Client: The target is a helix-turn-helix domain-containing protein from Bacillales: MSVKQSKKRYAVRVDHDLLEKCARNRELSKKAYRVLLYLLTIADSKEVTEISQKIIADEIDMDKTSVSLALKELKLEGIIEHFPYSQHIMFVNIDEEEEEYL

The starting binder is an antibody Fv: VH: DVQLKQSGSSLVQPSQSLSVTCTVSGFSLAYSTIHWVRQSPGKGLEWLGVIHSPGRTKYNAAFISRLSITKDNSKSQVFFKMNSLQARDTAIYYCARFSINIDNKYESHYWGQGTSVTVSS VL: DIQVTQTPSSLSASLGGKVTITCKTSQDIEKLLAWYQHKPGKGPRLLIHYASRLQPGIPSRFSGSGSGRDYSFSISNLEPEDIATYYCLQLDDGLTFGGGTKLEIK

Here is the predicted structure of the unmutated complex.
Amino acid sequence: MSVKQSKKRYAVRVDHDLLEKCARNRELSKKAYRVLLYLLTIADSKEVTEISQKIIADEIDMDKTSVSLALKELKLEGIIEHFPYSQHIMFVNIDEEEEEYL
Amino acid sequence: DVQLKQSGSSLVQPSQSLSVTCTVSGFSLAYSTIHWVRQSPGKGLEWLGVIHSPGRTKYNAAFISRLSITKDNSKSQVFFKMNSLQARDTAIYYCARFSINIDNKYESHYWGQGTSVTVSS
Amino acid sequence: DIQVTQTPSSLSASLGGKVTITCKTSQDIEKLLAWYQHKPGKGPRLLIHYASRLQPGIPSRFSGSGSGRDYSFSISNLEPEDIATYYCLQLDDGLTFGGGTKLEIK
Repeated sequence: MSVKQSKKRYAVRVDHDLLEKCARNRELSKKAYRVLLYLLTIADSKEVTEISQKIIADEIDMDKTSVSLALKELKLEGIIEHFPYSQHIMFVNIDEEEEEYL
Repeated sequence: DVQLKQSGSSLVQPSQSLSVTCTVSGFSLAYSTIHWVRQSPGKGLEWLGVIHSPGRTKYNAAFISRLSITKDNSKSQVFFKMNSLQARDTAIYYCARFSINIDNKYESHYWGQGTSVTVSS
Repeated sequence: DIQVTQTPSSLSASLGGKVTITCKTSQDIEKLLAWYQHKPGKGPRLLIHYASRLQPGIPSRFSGSGSGRDYSFSISNLEPEDIATYYCLQLDDGLTFGGGTKLEIK
């Protein structure tokens, strides 16, 4: 059984390269940035768990459809991986191995 | 503006490797995502793989064992390599950029000019 | 992951006529579907994005519609330059092209 430590009592740590790459991506929408910033505030290291589009929508006062599309925009740019069935989002390149080749 | 320029056409012998270079301009490769797609007579358009801004790749499962995508951000170049080519791999290979902006629900789709690859026997 | 079924695989139609091509997806893709024209010797040409939005410079005789899992693409007032193969592309999760529709003018 693993024990998870809460990081909510500390400042949020964000990967420098992730922030720089997002800030320099001229094609990301304002809504995508708002969703991304919110996710970073609640992330536990490299991931966000127990998250749904409704929770995000309520927390940042954005309609659920816009949240869904913002997450897809972030996914298409390779900033996140989104697993909606398990309510899980992972940030790309935070303590992550490359995909294996056969 | 935005351009993707690919290296020229190739004649490749069976079991040899294909290498294609995609040089981009009008946007920063370091902060962008590039896809690879091919068009073959038998299967039409097929997605092959992608390289994301941090260098992470994902590949179509049918090609993962013989496909490698890398890049050099300082040269604005993406490198596509596919090993063990056979006759069925004869196709036009493309690099492409796809982006979505949900504020205006606009999509930007840019393609290289294509690289014709013929696998001879 | 997302399967795309494009029908028909080929069409034959008269000049000035209208054709319709459909794409069905294995899950709701929230209109993240594009339509492409591909001609021999040329790269793929984007016609329509976000299911129904015409690209700048594309004639209004091209149209798209649909939502959820069901999408349609139509060409009205067919012209000789419309001889091509047409593909849909879903961009919701990964990228998946439809099998293509070869259009001929009889």

Where does it sit?

Consultant: Structures and outcomes here are computed, not measured, with binding changes reflecting how a model rates each predicted interface. Numbering is sequential along each chain.

The heavy-chain CDR-H3 loop lies across target residues E27 to K31 and the helix carrying L69, K72, E73, L76 and E77. Heavy-chain CDR-H1 and CDR-H2 reach target K21, R24, E77, G78 and E81, while acidic light-chain residues meet target K72 and K75.

Client: Take heavy-chain Y31→W/F98→E with light-chain L32→F. The tyrosine rests against target K21 and R24, the phenylalanine grazes L76 and E77, and the leucine touches L69 and K72.

Consultant: This design scores far below the start. It has no reliable placement on the target, so contacts cannot show which edit is responsible.

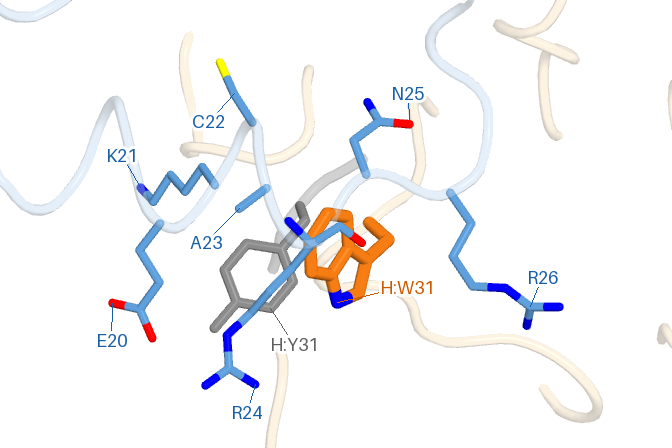
Heavy-chain Y31→W is overlaid on the earlier pose near target K21 and R24, with the old side chain gray, the new one orange and target residues blue. Each close-up shows one of several predicted models, with close polar atoms joined by dashes; a bond that most other predictions lack is treated as absent in the text.

Client: What about heavy-chain Y31→L/R97→P/N101→D? The tyrosine meets target K21 and R24, the arginine forms salt bridges with E27 and E77, and the asparagine touches S29.

Consultant: Together they are predicted to diminish binding greatly, and no dependable pose emerges. Removing a positive charge between two target glutamates may contribute, but that edit is not isolated.

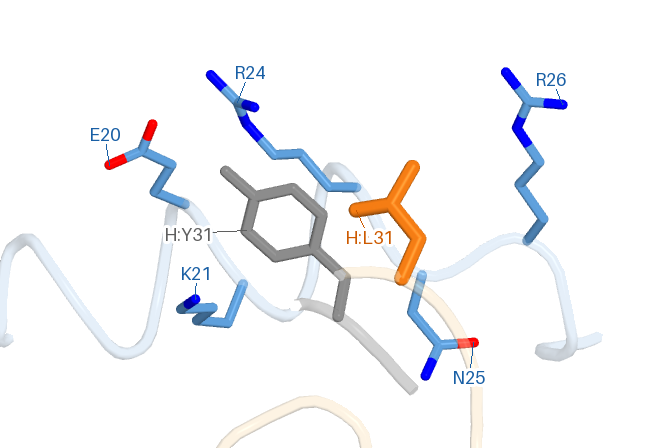
Heavy-chain Y31→L appears beside target K21, R24 and N25.

Client: And heavy-chain I100→L? The isoleucine contacts target L76.

Consultant: It scores far above the start and becomes the best design so far. The pose shifts, and the leucine lies against target K72, E73 and L76. Leucine is the same size as isoleucine but branches farther from the backbone, which probably lets it fit across more of the helix face.

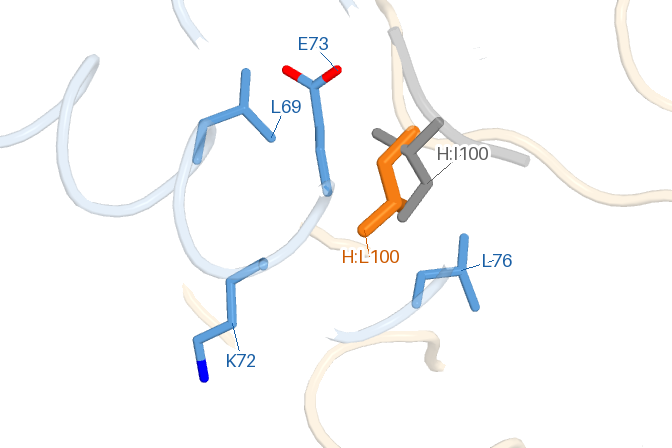
Heavy-chain I100→L is shown with target L69, K72, E73 and L76.

Client: Keeping that leucine, what does heavy-chain H52→Y do? The histidine sits against target E77 and G78.

Consultant: The edit is predicted to be very harmful and is dropped. Tyrosine touches the same two residues, but heavy-chain L100 loses target K72 and L76. The larger ring may nudge the binder away from its fit on the helix.

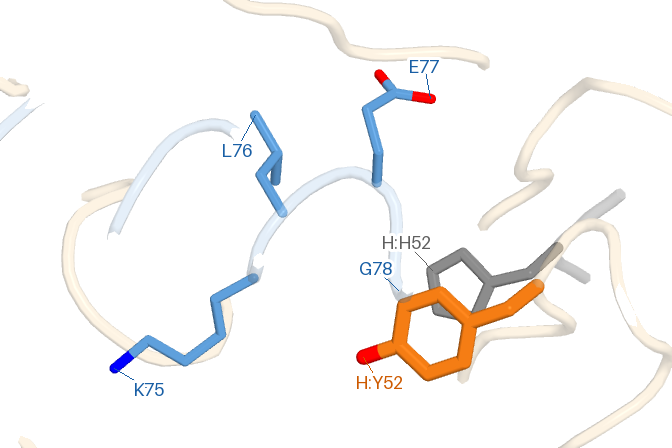
Heavy-chain H52→Y is drawn beside target E77 and G78.

Client: How about heavy-chain T33→P/H52→Y/N104→R? The threonine hydrogen-bonds to target E77, the histidine touches E77 and G78, and the asparagine has no stable partner.

Consultant: This combination is predicted to boost binding, so all three edits join heavy-chain L100 in the best design so far. Proline rests on target E77, tyrosine keeps E77 and G78, and arginine adds a salt bridge to E27 and a hydrogen bond to the R26 backbone. Heavy-chain L100 keeps its contacts this time. The accompanying edits may help accommodate the tyrosine, though none can take sole credit.

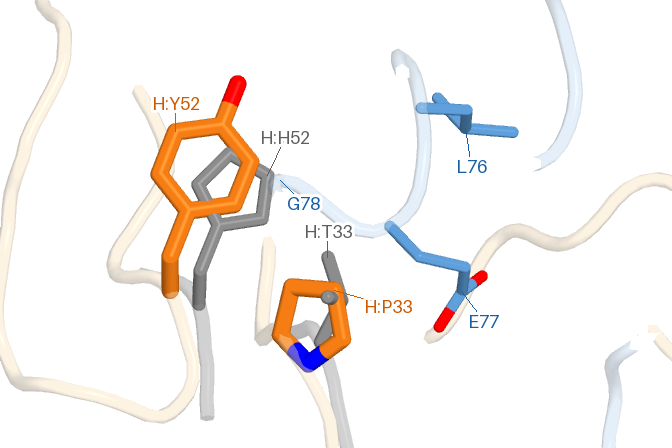
Heavy-chain T33→P/H52→Y appears with target L76, E77 and G78.

Client: From there, consider light-chain E30→D/D92→L/D93→M. The glutamate hydrogen-bonds to target S68, and the aspartates pair with K72 and K75, respectively.

Consultant: That scores far below the best design so far. The pose moves, the new aspartate bonds to target Q53 and S68, and leucine and methionine settle against P84 and Y85. This nonpolar contact probably fails to repay the two salt bridges the old aspartates made.

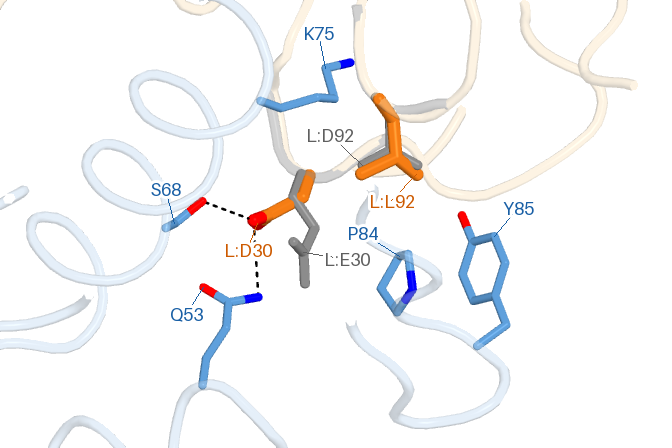
Light-chain E30→D/D92→L is shown near target Q53, S68, K75, P84 and Y85, with the old binder overlaid on the new pose.

Client: What of heavy-chain R56→Y/L100→M/D103→L? The arginine pairs with target E81, the leucine covers K72, E73 and L76, and the aspartate bonds to K30 and K31.

Consultant: The set is predicted to be very harmful, leaving no trustworthy pose. Losing two charged partners for the target is a plausible cause, but the methionine could also matter.

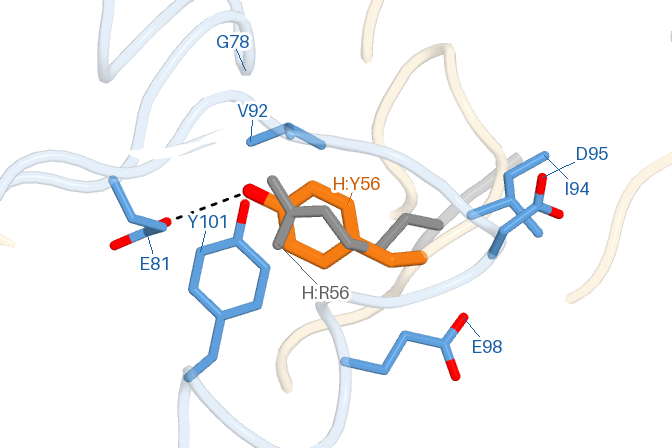
Heavy-chain R56→Y is drawn near target E81, V92 and I94.

Client: And heavy-chain S108→Y? The serine only brushes target E27.

Consultant: It is predicted to be harmless but brings no gain, so serine stays. The tyrosine finds no lasting contact, suggesting that this position lies at the margin of the interface.

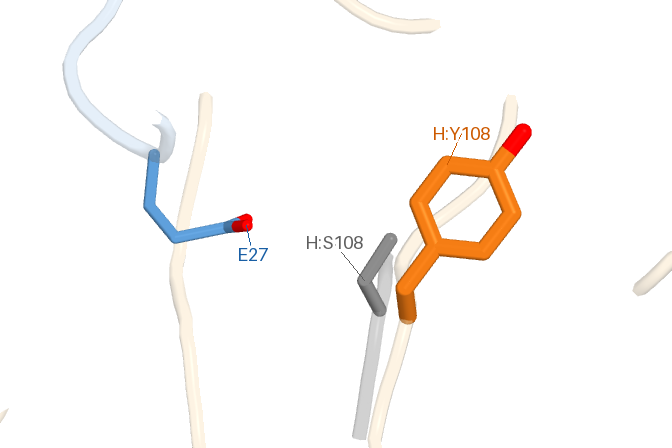
Heavy-chain S108→Y appears with target E27.

Client: What happens with heavy-chain N101→Y? The asparagine hydrogen-bonds to the target E27 backbone and touches S29.

Consultant: It is predicted to diminish binding sharply. Tyrosine lies along target E27, L28 and S29 without that hydrogen bond, and heavy-chain D103 loses its salt bridge to target K31. This target loop seems to prefer a small polar partner to a broad ring.

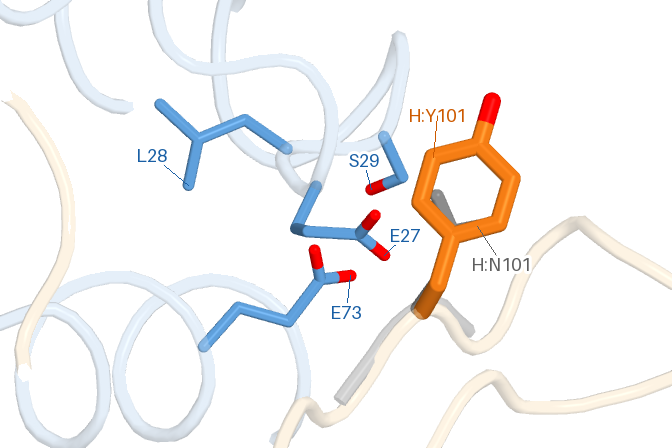
Heavy-chain N101→Y is shown beside target E27, L28 and S29.

Client: How does light-chain L32→D fare? The leucine leans on target L69 and K72.

Consultant: The design scores far below the best design so far. Aspartate makes salt bridges with target K72 and K75 but gives up L69, and several heavy-chain contacts rearrange. Nonpolar cover here is probably worth more than extra charge pairs, which must shed water to form.

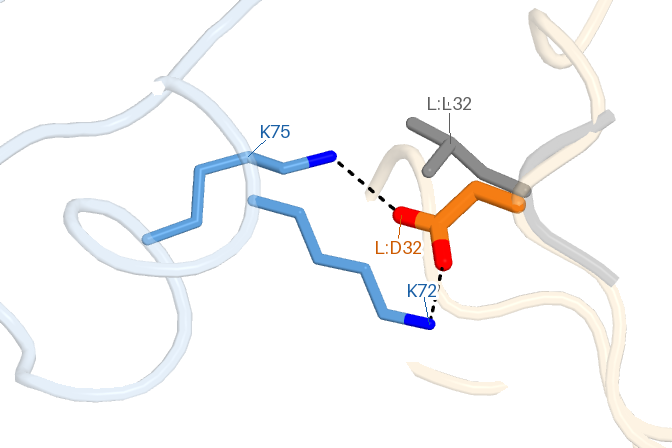
Light-chain L32→D appears near target K72 and K75, with the old binder overlaid on the new pose.

Client: And heavy-chain R104→S? The arginine engages target E27 and the R26 backbone.

Consultant: It scores about level, and arginine is retained. Serine has no steady partner, so the arginine's bonds look dispensable. That suggests the earlier three-edit gain owes more to heavy-chain P33, perhaps together with heavy-chain Y52.

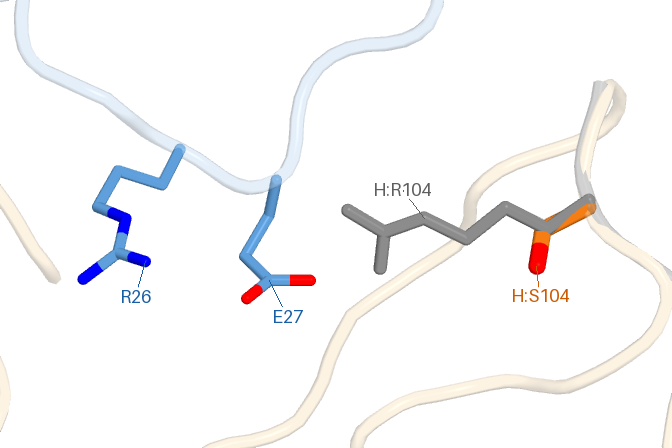
Heavy-chain R104→S is drawn with target R26 and E27.

Client: What about heavy-chain H35→M? The histidine hardly reaches target L76.

Consultant: This is predicted to be very harmful, and the binder cannot be placed with confidence. So faint a contact does not explain the loss. The histidine may support the binder's own loops.

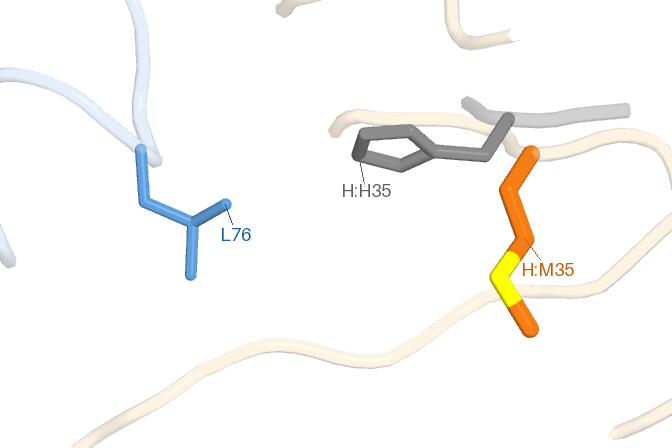
Heavy-chain H35→M is shown near target L76.

Client: Consider heavy-chain S53→G/I102→E/R104→E. The serine grazes target K21, the isoleucine nestles among K31, S66, L69, A70 and E73, and the arginine bonds to R26 and E27.

Consultant: It scores below the best design so far. Heavy-chain E102 merely skims target K31, the other two new residues lack stable contacts, and heavy-chain D103 loses its bonds to target K31. A charge probably suits the isoleucine's niche poorly, though the edits' effects cannot be separated.

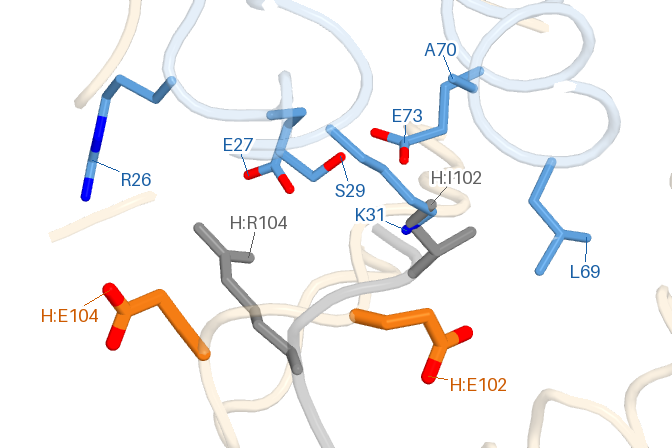
Heavy-chain I102→E/R104→E appears with target R26, E27, K31, L69 and E73.

Client: And heavy-chain S99→E? The serine hydrogen-bonds to target E27.

Consultant: The edit is predicted to diminish binding greatly. The hydrogen bond disappears and the new glutamate sits close to target E27, so repulsion between like charges is the likely cause.

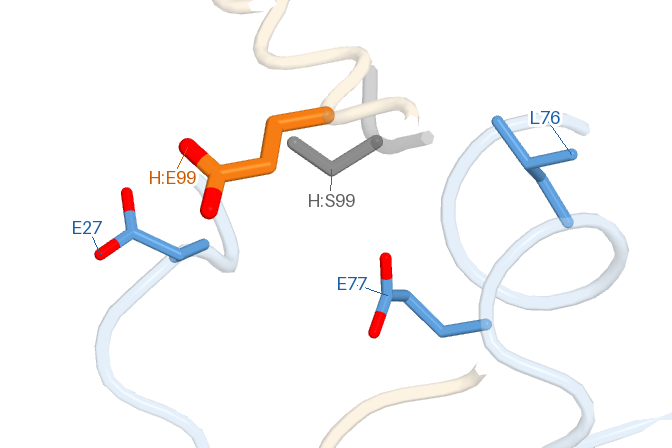
Heavy-chain S99→E is drawn beside target E27, L76 and E77.

Client: What does heavy-chain L100→I do in this setting? The leucine spans target K72, E73 and L76.

Consultant: The reversal scores far below the best design so far. Isoleucine touches only target L76, as it does in the starting design. This supports the idea that side-chain shape matters here, even after the other edits.

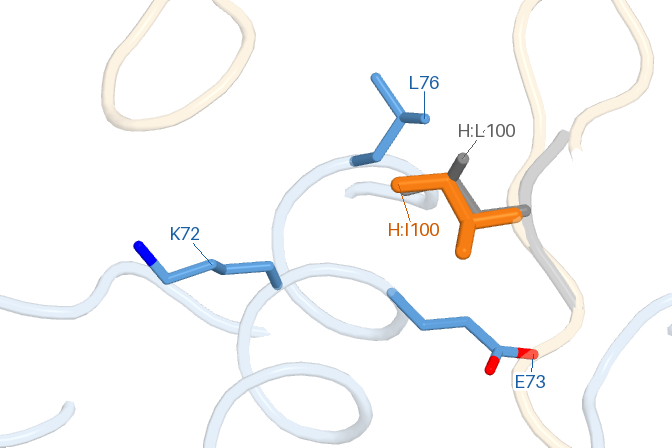
Heavy-chain L100→I is shown against target K72, E73 and L76.

Client: How about heavy-chain D103→Y? The aspartate touches target S29, hydrogen-bonds to the K30 and K31 backbone, and forms a salt bridge with K31.

Consultant: It is predicted to be harmful. Tyrosine contacts target S29 and L69 but makes none of those bonds, and heavy-chain I102 loses part of its packing. Aspartate probably suits the exposed backbone amides at the start of this target helix.

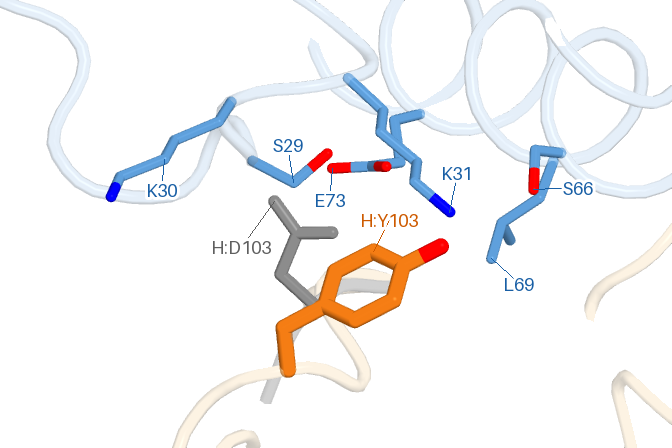
Heavy-chain D103→Y appears near target S29, K30, K31 and L69.

Client: And heavy-chain P54→H/R97→H with light-chain D93→N? The proline rests on target N93 and I94, the arginine pairs with E77, and the aspartate pairs with K75.

Consultant: This scores far below the best design so far, without a credible pose. Two salt-bridging residues become largely neutral, which may contribute, but no single edit can be blamed.

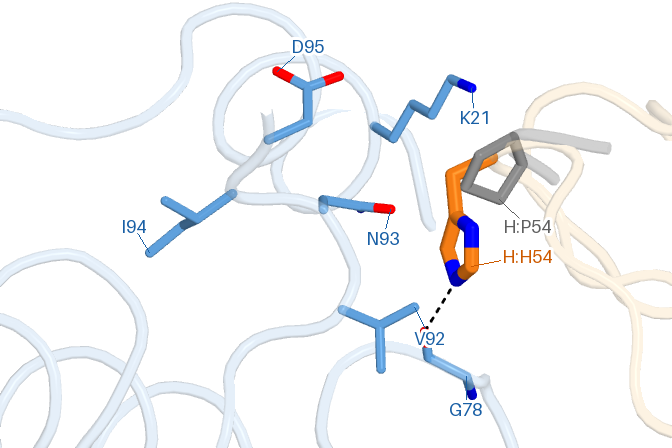
Heavy-chain P54→H is drawn with target V92, N93 and I94.

Client: What about heavy-chain F98→M? The phenylalanine makes only glancing contact with target L76 and E77.

Consultant: It is predicted to diminish binding. Methionine touches those residues just as lightly, and heavy-chain R104 loses its seemingly dispensable bond to target R26, so the contacts explain little. The ring may help hold CDR-H3 in shape.

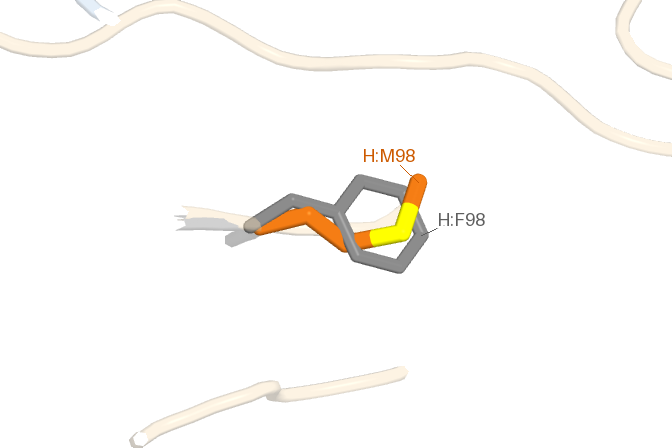
Heavy-chain F98→M is shown with no target residue near enough to draw.

Client: Which design is best overall?

Consultant: The one carrying heavy-chain T33→P/H52→Y/I100→L/N104→R, with the light chain unchanged. It scores far above the start, and its predicted interface is moderately confident. Its sequence is: VH: DVQLKQSGSSLVQPSQSLSVTCTVSGFSLAYSPIHWVRQSPGKGLEWLGVIYSPGRTKYNAAFISRLSITKDNSKSQVFFKMNSLQARDTAIYYCARFSLNIDRKYESHYWGQGTSVTVSS VL: DIQVTQTPSSLSASLGGKVTITCKTSQDIEKLLAWYQHKPGKGPRLLIHYASRLQPGIPSRFSGSGSGRDYSFSISNLEPEDIATYYCLQLDDGLTFGGGTKLEIK

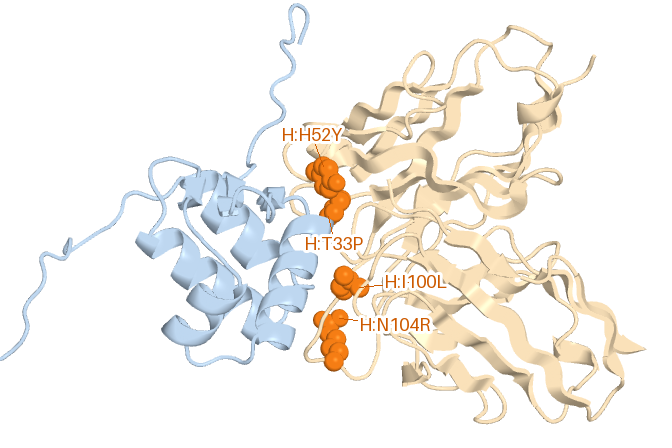
The final complex shows the target in pale blue and the binder in pale orange, with side chains that differ from the start as orange spheres.

Client: What does this target want from a binder?

Consultant: The predictions favor well-shaped nonpolar side chains along the target helix from L69 to L76: leucine at heavy-chain 100 and light-chain 32, and probably isoleucine at heavy-chain 102. Against target E27 to K31, they favor compact hydrogen-bonding residues, namely heavy-chain S99, N101 and D103. Near target E77, heavy-chain Y52 is favored only in the combination that includes heavy-chain P33.

Charge pairing also appears useful, from heavy-chain R56 and R97 to target E81 and E77, and from light-chain D92 and D93 to target K72 and K75, although that evidence comes from combined edits. Heavy-chain 104 and 108 each tolerate a very different side chain.

The predictions argue against an acid at heavy-chain 99 or light-chain 32, bulky rings at heavy-chain 101 or 103, and isoleucine at heavy-chain 100. They also favor keeping heavy-chain H35 and F98, however little those residues touch the target.